The target was a cupin type-2 domain-containing protein, with this sequence: MRMSSCSAAAAVAGLLLGARAQAQEAGLAKPNLVLRQLVEAMPRDASQEVRILTATFKPGDRTVRHSHRFPVTVYVLEGAFTLELKGQPAVVVKAGEAYVEPPHVEMVGYNRSAVEPTKVVIFYVSGRDTPFLDPLH

Its site combined strands and loops with the C-terminal stretch of the chain, where acidic residues lie among prolines and other hydrophobic side chains. The starting binder was an antibody Fv: VH: EVQLVQSGAEVKKPGASVKVSCKASGYTFTNYAMHWVRQAPGQGLEWIGYIDPDDGRTTYRRKFQGRVTMTADTSTSTVYMELSSLRSEDTAVYYCARLGGFGLAFAYWGQGTLVTVSS VL: DVQVTQSPSSLSASVGDRVTITCRSSQSFVSLFGGNALSWYLHKPGKAPQLLIYEASKRASGVPDRFSGSGSGTDFTLTISSLQPEDFATYYCQQWGSTSVTFGQGTKVEIK

Binder residues carry the prefix H: or L: for the heavy or light chain, target residues carry none, and numbering is sequential along each chain. All structures and binding outcomes were computed, not measured. Each design was made from the best design so far.

The first design, H:L99→K/H:G101→L, altered CDR-H3, where the leucine rested on P131 and the glycine backbone hydrogen-bonded to R51, D129 and F132. The predicted effect on binding was unfavorable. No reliable pose emerged, though a charge beside proline or crowding of the backbone bonds could have been responsible.

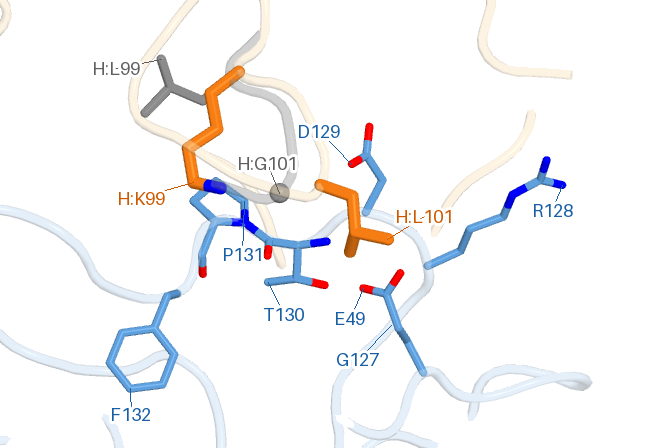
H:L99→K/H:G101→L laid onto the earlier pose near D129, P131 and F132, with old side chains gray, new ones orange and target residues blue. Only one of the repeated predictions is pictured each time, with dashes for its possible hydrogen bonds; the discussion ignores those that don't recur across predictions.

H:Y108→L/L:S98→K replaced a CDR-H3 tyrosine hydrogen-bonded to D129 and a CDR-L3 serine that grazed H137. This binder matched the starting design in predicted binding and was not kept. The leucine found no steady partner and the lysine only brushed L136, suggesting that the tyrosine's bond was dispensable.

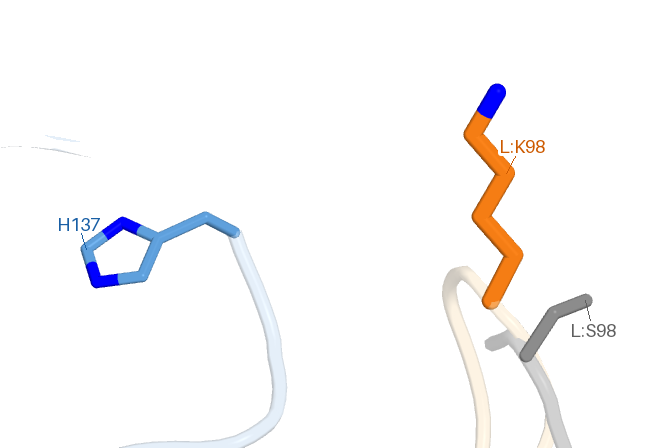
L:S98→K beside H137.

H:F102→D/H:L104→M changed CDR-H3 residues that lay against L53 and against L133 and P135, respectively. Per the model, the pair probably left recognition intact, and the starting design stayed. Methionine preserved the leucine's contacts while aspartate hardly reached R51, so the aromatic contact with L53 seemed to contribute little.

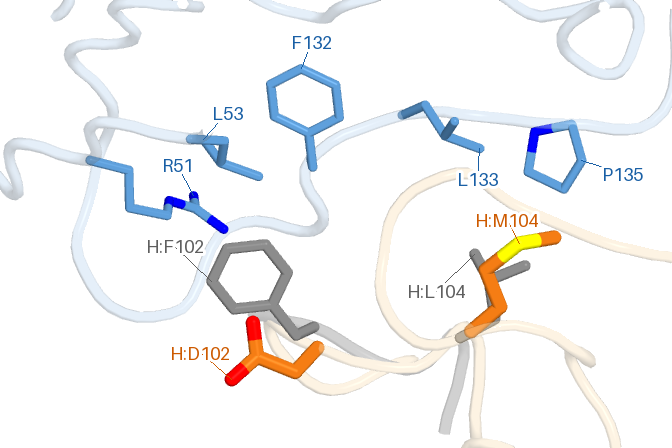
H:F102→D/H:L104→M with R51, L53, L133 and P135.

In H:N31→S/L:L32→I, the original CDR-H1 asparagine touched F70 and bonded to R69 through its backbone, while the CDR-L1 leucine nestled among T63, F132 and L133. The modelled grip loosened. The variant could not be placed with confidence; either the shorter serine or isoleucine's branching near the backbone may have spoiled the fit.

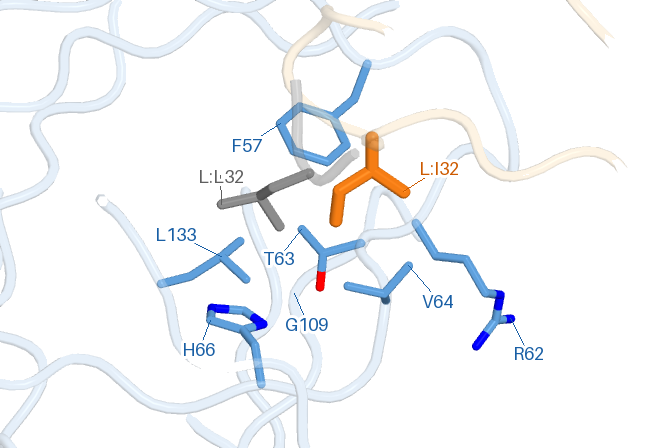
L:L32→I laid onto the earlier pose near T63, V64 and L133.

H:N31→E/L:F33→Y revisited that asparagine, together with a CDR-L1 phenylalanine lying on L53 and F132. The binder bearing these edits was predicted to underperform the starting design. Its pose was uncertain, but a hydroxyl in a hydrophobic contact or an added negative charge might each have been costly.

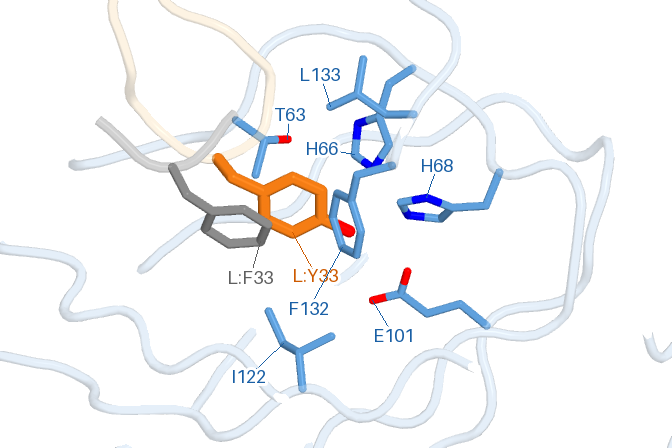
L:F33→Y laid onto the earlier pose near H66, I122 and F132.

L:F29→W/L:S98→Q enlarged a CDR-L1 ring that rested on V64 and the CDR-L3 serine at the edge of H137. The computed effect on binding was favorable, and this became the best design so far. Tryptophan kept V64 and also reached P135, whereas glutamine only skimmed R65, L136 and H137. The broader ring offered a plausible explanation, although neither edit was tested alone.

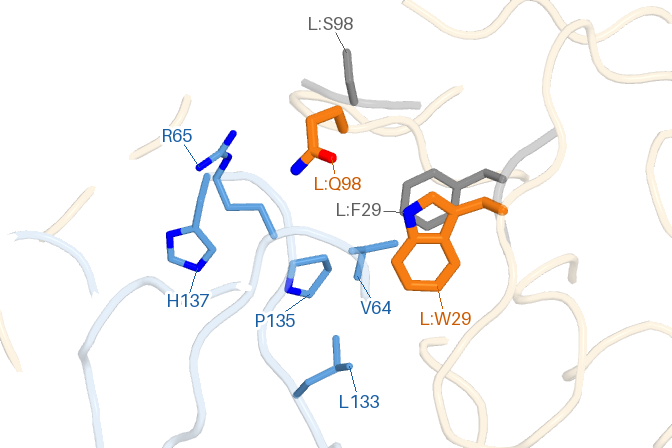
L:F29→W/L:S98→Q with V64, R65, P135 and H137.

H:G100→H/H:G101→W gave side chains to adjacent CDR-H3 glycines, the former lightly touching D129 and P131, the latter bonded through its backbone to R51 and D129. This binder fell short of the best design so far in predicted binding. No dependable pose was found; neighboring rings may have been too bulky for a loop so close to the target.

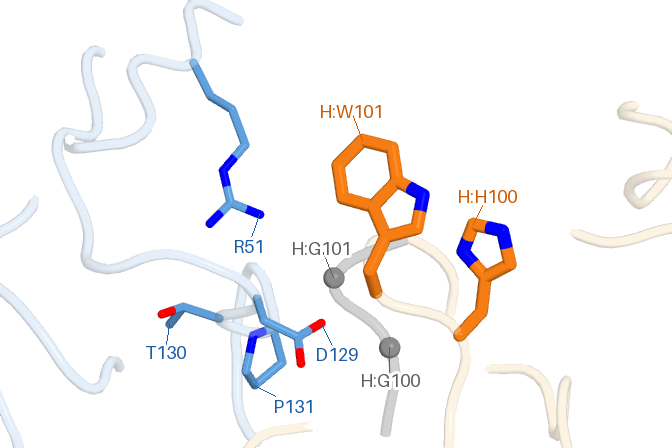
H:G100→H/H:G101→W with R51, D129 and P131.

Also in CDR-H3, H:L99→F/H:F102→N replaced the leucine on P131 and a phenylalanine that by then only grazed D129. Per the model, recognition was probably severely impaired. The contacts could not be resolved, but because H:102 had tolerated aspartate, suspicion leaned toward the larger ring at H:99.

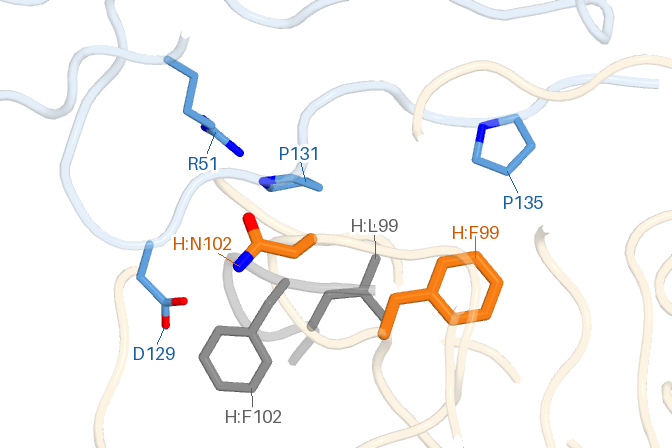
H:L99→F/H:F102→N with R51, D129, P131 and P135.

H:T30→E/H:G101→R changed residues that bonded through their backbones, the CDR-H1 threonine to R69 and the CDR-H3 glycine to R51 and D129. The predicted grip tightened, and both edits were carried forward. Glutamate kept the bond to R69, and arginine formed a salt bridge with E49 despite the like charge of nearby R51. The pose shifted: H:N31 and H:Y32 gained hydrogen bonds to D129 and H:L99 met P135, while CDR-H1 lost contacts with D45, F70 and R128. Unlike leucine or tryptophan, arginine at H:101 could perhaps repay its bulk with a charge pair.

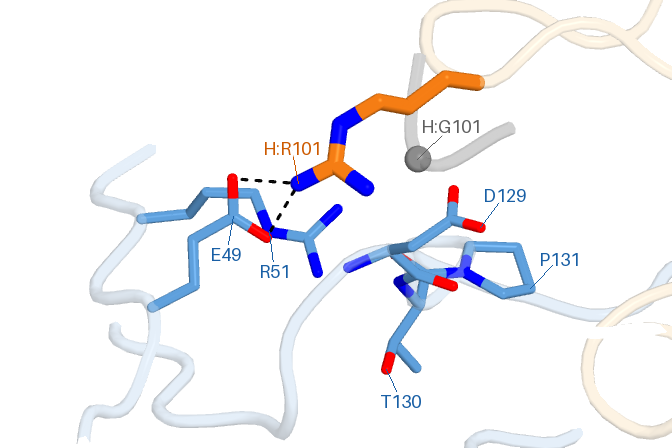
H:G101→R with E49, R51 and D129.

H:D52→R/H:L99→Y exchanged a CDR-H2 aspartate salt-bridged to R69 and the CDR-H3 leucine now on P135. In the prediction, this binder performed far below the best design so far. Tyrosine retained P135 and hydrogen-bonded to D134, but arginine set a positive charge beside R69. Turning attraction into repulsion was a likely cause, perhaps compounded by lost heavy-chain contacts with L136.

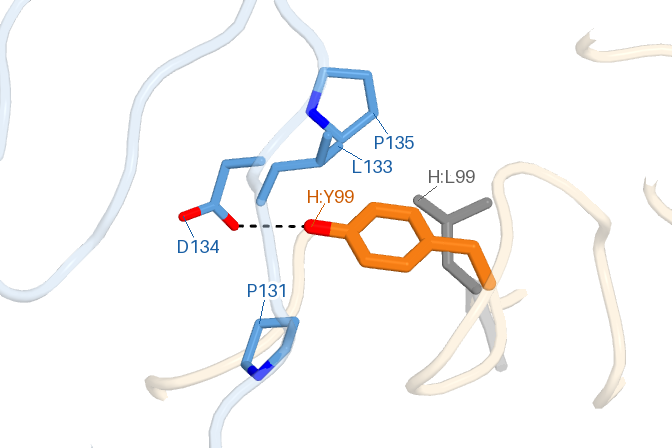
H:L99→Y with P131, D134 and P135.

H:R57→Y/L:T99→D replaced a CDR-H2 arginine lying against H137 and a CDR-L3 threonine that scarcely met L136. The modelled effect on binding was favorable, and the pair was kept. Tyrosine stayed on H137, aspartate formed a salt bridge with R65, and H:Y50 and H:D52 gained hydrogen bonds to the target's C-terminal end. Both the new charge pair and a better-seated CDR-H2 may have contributed.

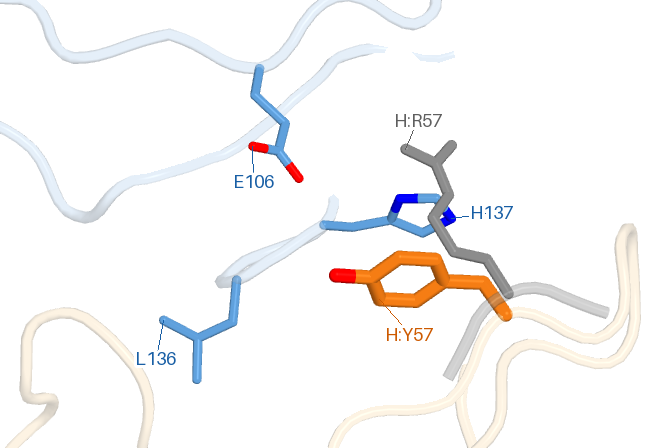
H:R57→Y with E106, L136 and H137.

L:V30→T/L:S31→Y lay in CDR-L1, where the valine contacted F57, D61 and R62 and paired with the R62 backbone, and the serine brushed L133. This binder trailed the best design so far in computed binding. Threonine hydrogen-bonded to D61 but gave up the packing and backbone pairing, and tyrosine made only glancing contacts. The polar bond apparently did not replace a close fit.

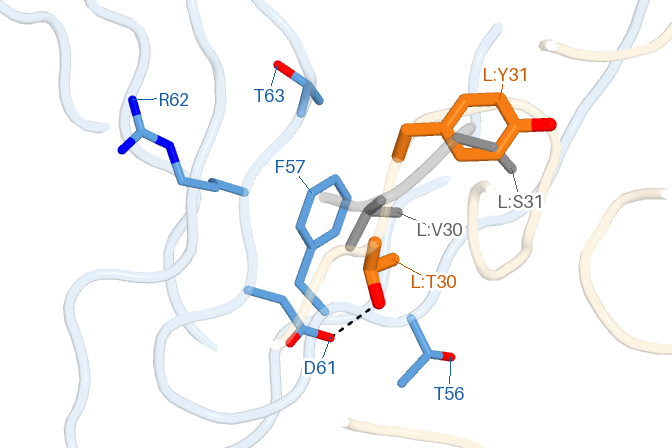
L:V30→T/L:S31→Y with F57, D61, R62 and T63.

H:Y32→M/L:G97→Q altered a CDR-H1 tyrosine that hydrogen-bonded to D129 and lay over it and P131, plus a CDR-L3 glycine at the fringe of L136. Per the model, the edits probably caused a large loss of recognition. No trustworthy pose remained. Methionine lacks tyrosine's ring and hydroxyl, though glutamine might also have strained CDR-L3.

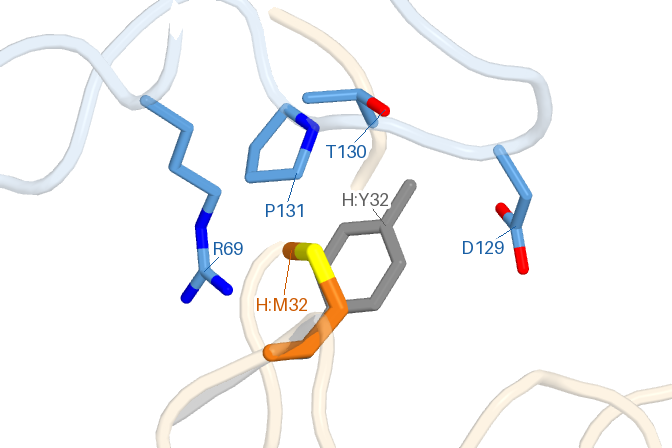
H:Y32→M laid onto the earlier pose near D129, T130 and P131.

H:F102→D/H:L104→V returned to CDR-H3, where the phenylalanine now had no stable partner and the leucine touched V64, L133 and P135. The computed grip tightened, and both edits were retained. Aspartate formed a salt bridge with R51, and valine kept P135. H:R101 lost a bridge to D129 but gained bonds to the backbone of T130 and F132. The same aspartate had earlier brought no predicted gain alongside methionine, so its pairing with R51 may have depended on the shifted pose, the adjacent arginine or the smaller valine.

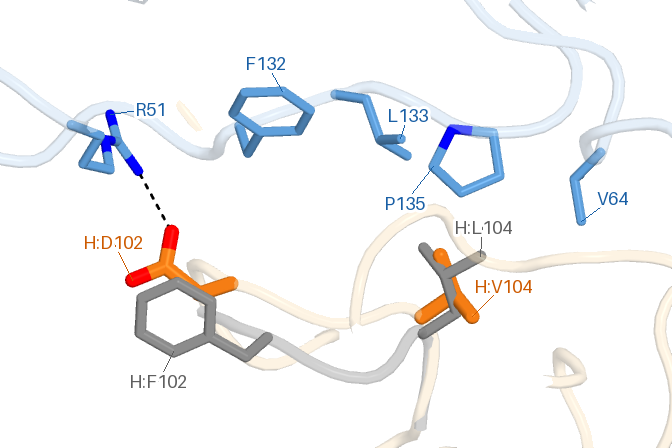
H:F102→D/H:L104→V with R51, V64, L133 and P135.

In H:N31→D/H:Y50→R, the CDR-H1 asparagine had bonded to R69 and the D129 backbone, and the CDR-H2 tyrosine had packed against L136 and bonded to its backbone. The resulting binder was predicted to underperform the best design so far. Arginine reproduced the tyrosine's contacts, but aspartate kept only R69, and H:T28 also lost hold of D129. Aspartate lacks the amide's hydrogen-bond donor and may have been repelled by that acidic residue.

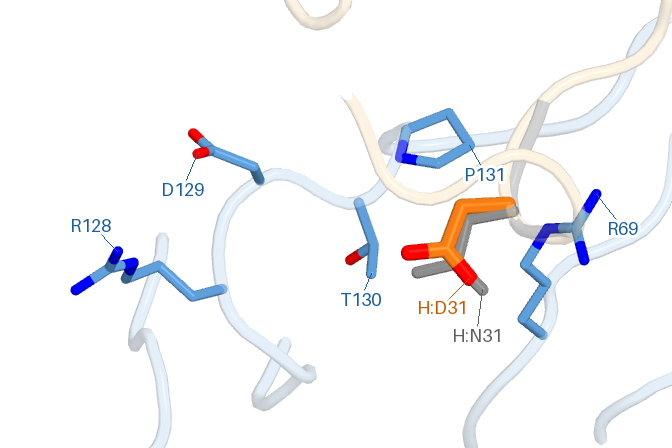
H:N31→D with R69, R128 and D129.

H:Y50→H/H:D52→L changed that same CDR-H2 tyrosine on L136 and the aspartate that bridged to R69, bonded to H137 and sat near D134. The expected effect on binding was unfavorable. Histidine still touched L136 and leucine lay against D134 and H137, but their polar bonds were gone. Relieving the repulsion from D134 seemingly did not compensate.

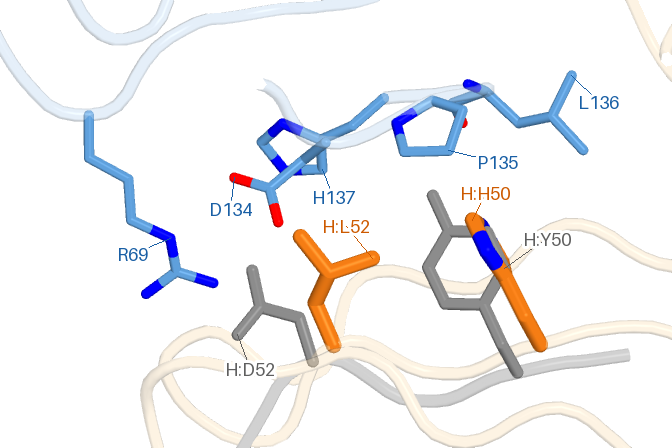
H:Y50→H/H:D52→L with R69, D134, L136 and H137.

H:R101→L/L:L32→K replaced the CDR-H3 arginine engaging E49, T130 and F132, and the CDR-L1 leucine among T63, F132 and L133. This binder fell far behind the best design so far in predicted binding. It had no convincing pose; removing a salt bridge and placing a charge in a largely hydrophobic patch were both plausible causes.

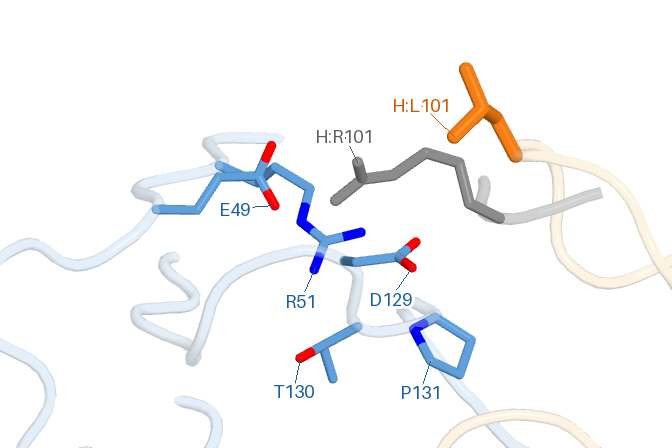
H:R101→L laid onto the earlier pose near E49, R51 and D129.

The best design overall carried H:T30→E/H:R57→Y/H:G101→R/H:F102→D/H:L104→V and L:F29→W/L:S98→Q/L:T99→D. Its interface was modelled with confidence, and its predicted binding was far better than that of the starting design. Its sequence was: VH: EVQLVQSGAEVKKPGASVKVSCKASGYTFENYAMHWVRQAPGQGLEWIGYIDPDDGYTTYRRKFQGRVTMTADTSTSTVYMELSSLRSEDTAVYYCARLGRDGVAFAYWGQGTLVTVSS VL: DVQVTQSPSSLSASVGDRVTITCRSSQSWVSLFGGNALSWYLHKPGKAPQLLIYEASKRASGVPDRFSGSGSGTDFTLTISSLQPEDFATYYCQQWGQDSVTFGQGTKVEIK

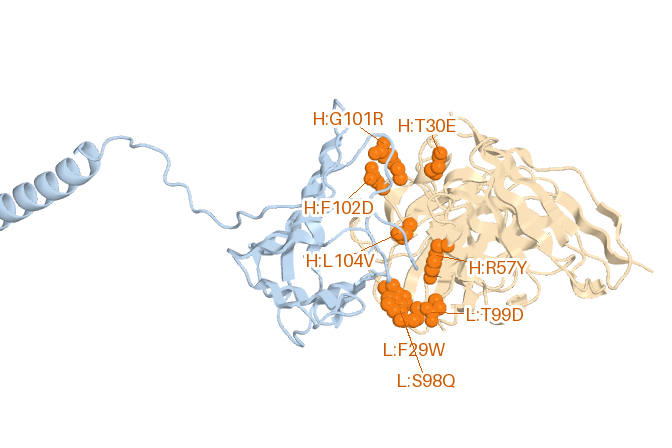
The whole final complex, with the target pale blue, the binder pale orange and side chains that differ from the start as orange spheres.

Taken together, the predictions favored a binder that followed the target from D129 to H137 and matched the charges around that stretch. This meant arginine at H:101 for E49, and aspartates at H:102, H:52 and L:99 for R51, R69 and R65, respectively. Near D129, they favored neutral hydrogen-bond donors at H:T28, H:N31 and H:Y32. Aliphatic H:L99 and H:V104 suited P135, while tyrosines at H:50 and H:57 suited L136 and H137. In CDR-L1, the preferred surface was hydrophobic, with L:W29 and L:V30 along D61 to V64, and L:L32 and L:F33 against F132 and L133.

The predictions disfavored designs that removed the acid at H:52, added one at H:31, put a bulky hydrophobic residue at H:101, replaced H:Y32, H:Y50, H:L99 or L:L32, or made L:V30 or L:F33 more polar. Because the edits came in pairs, these preferences for individual positions remained inferences.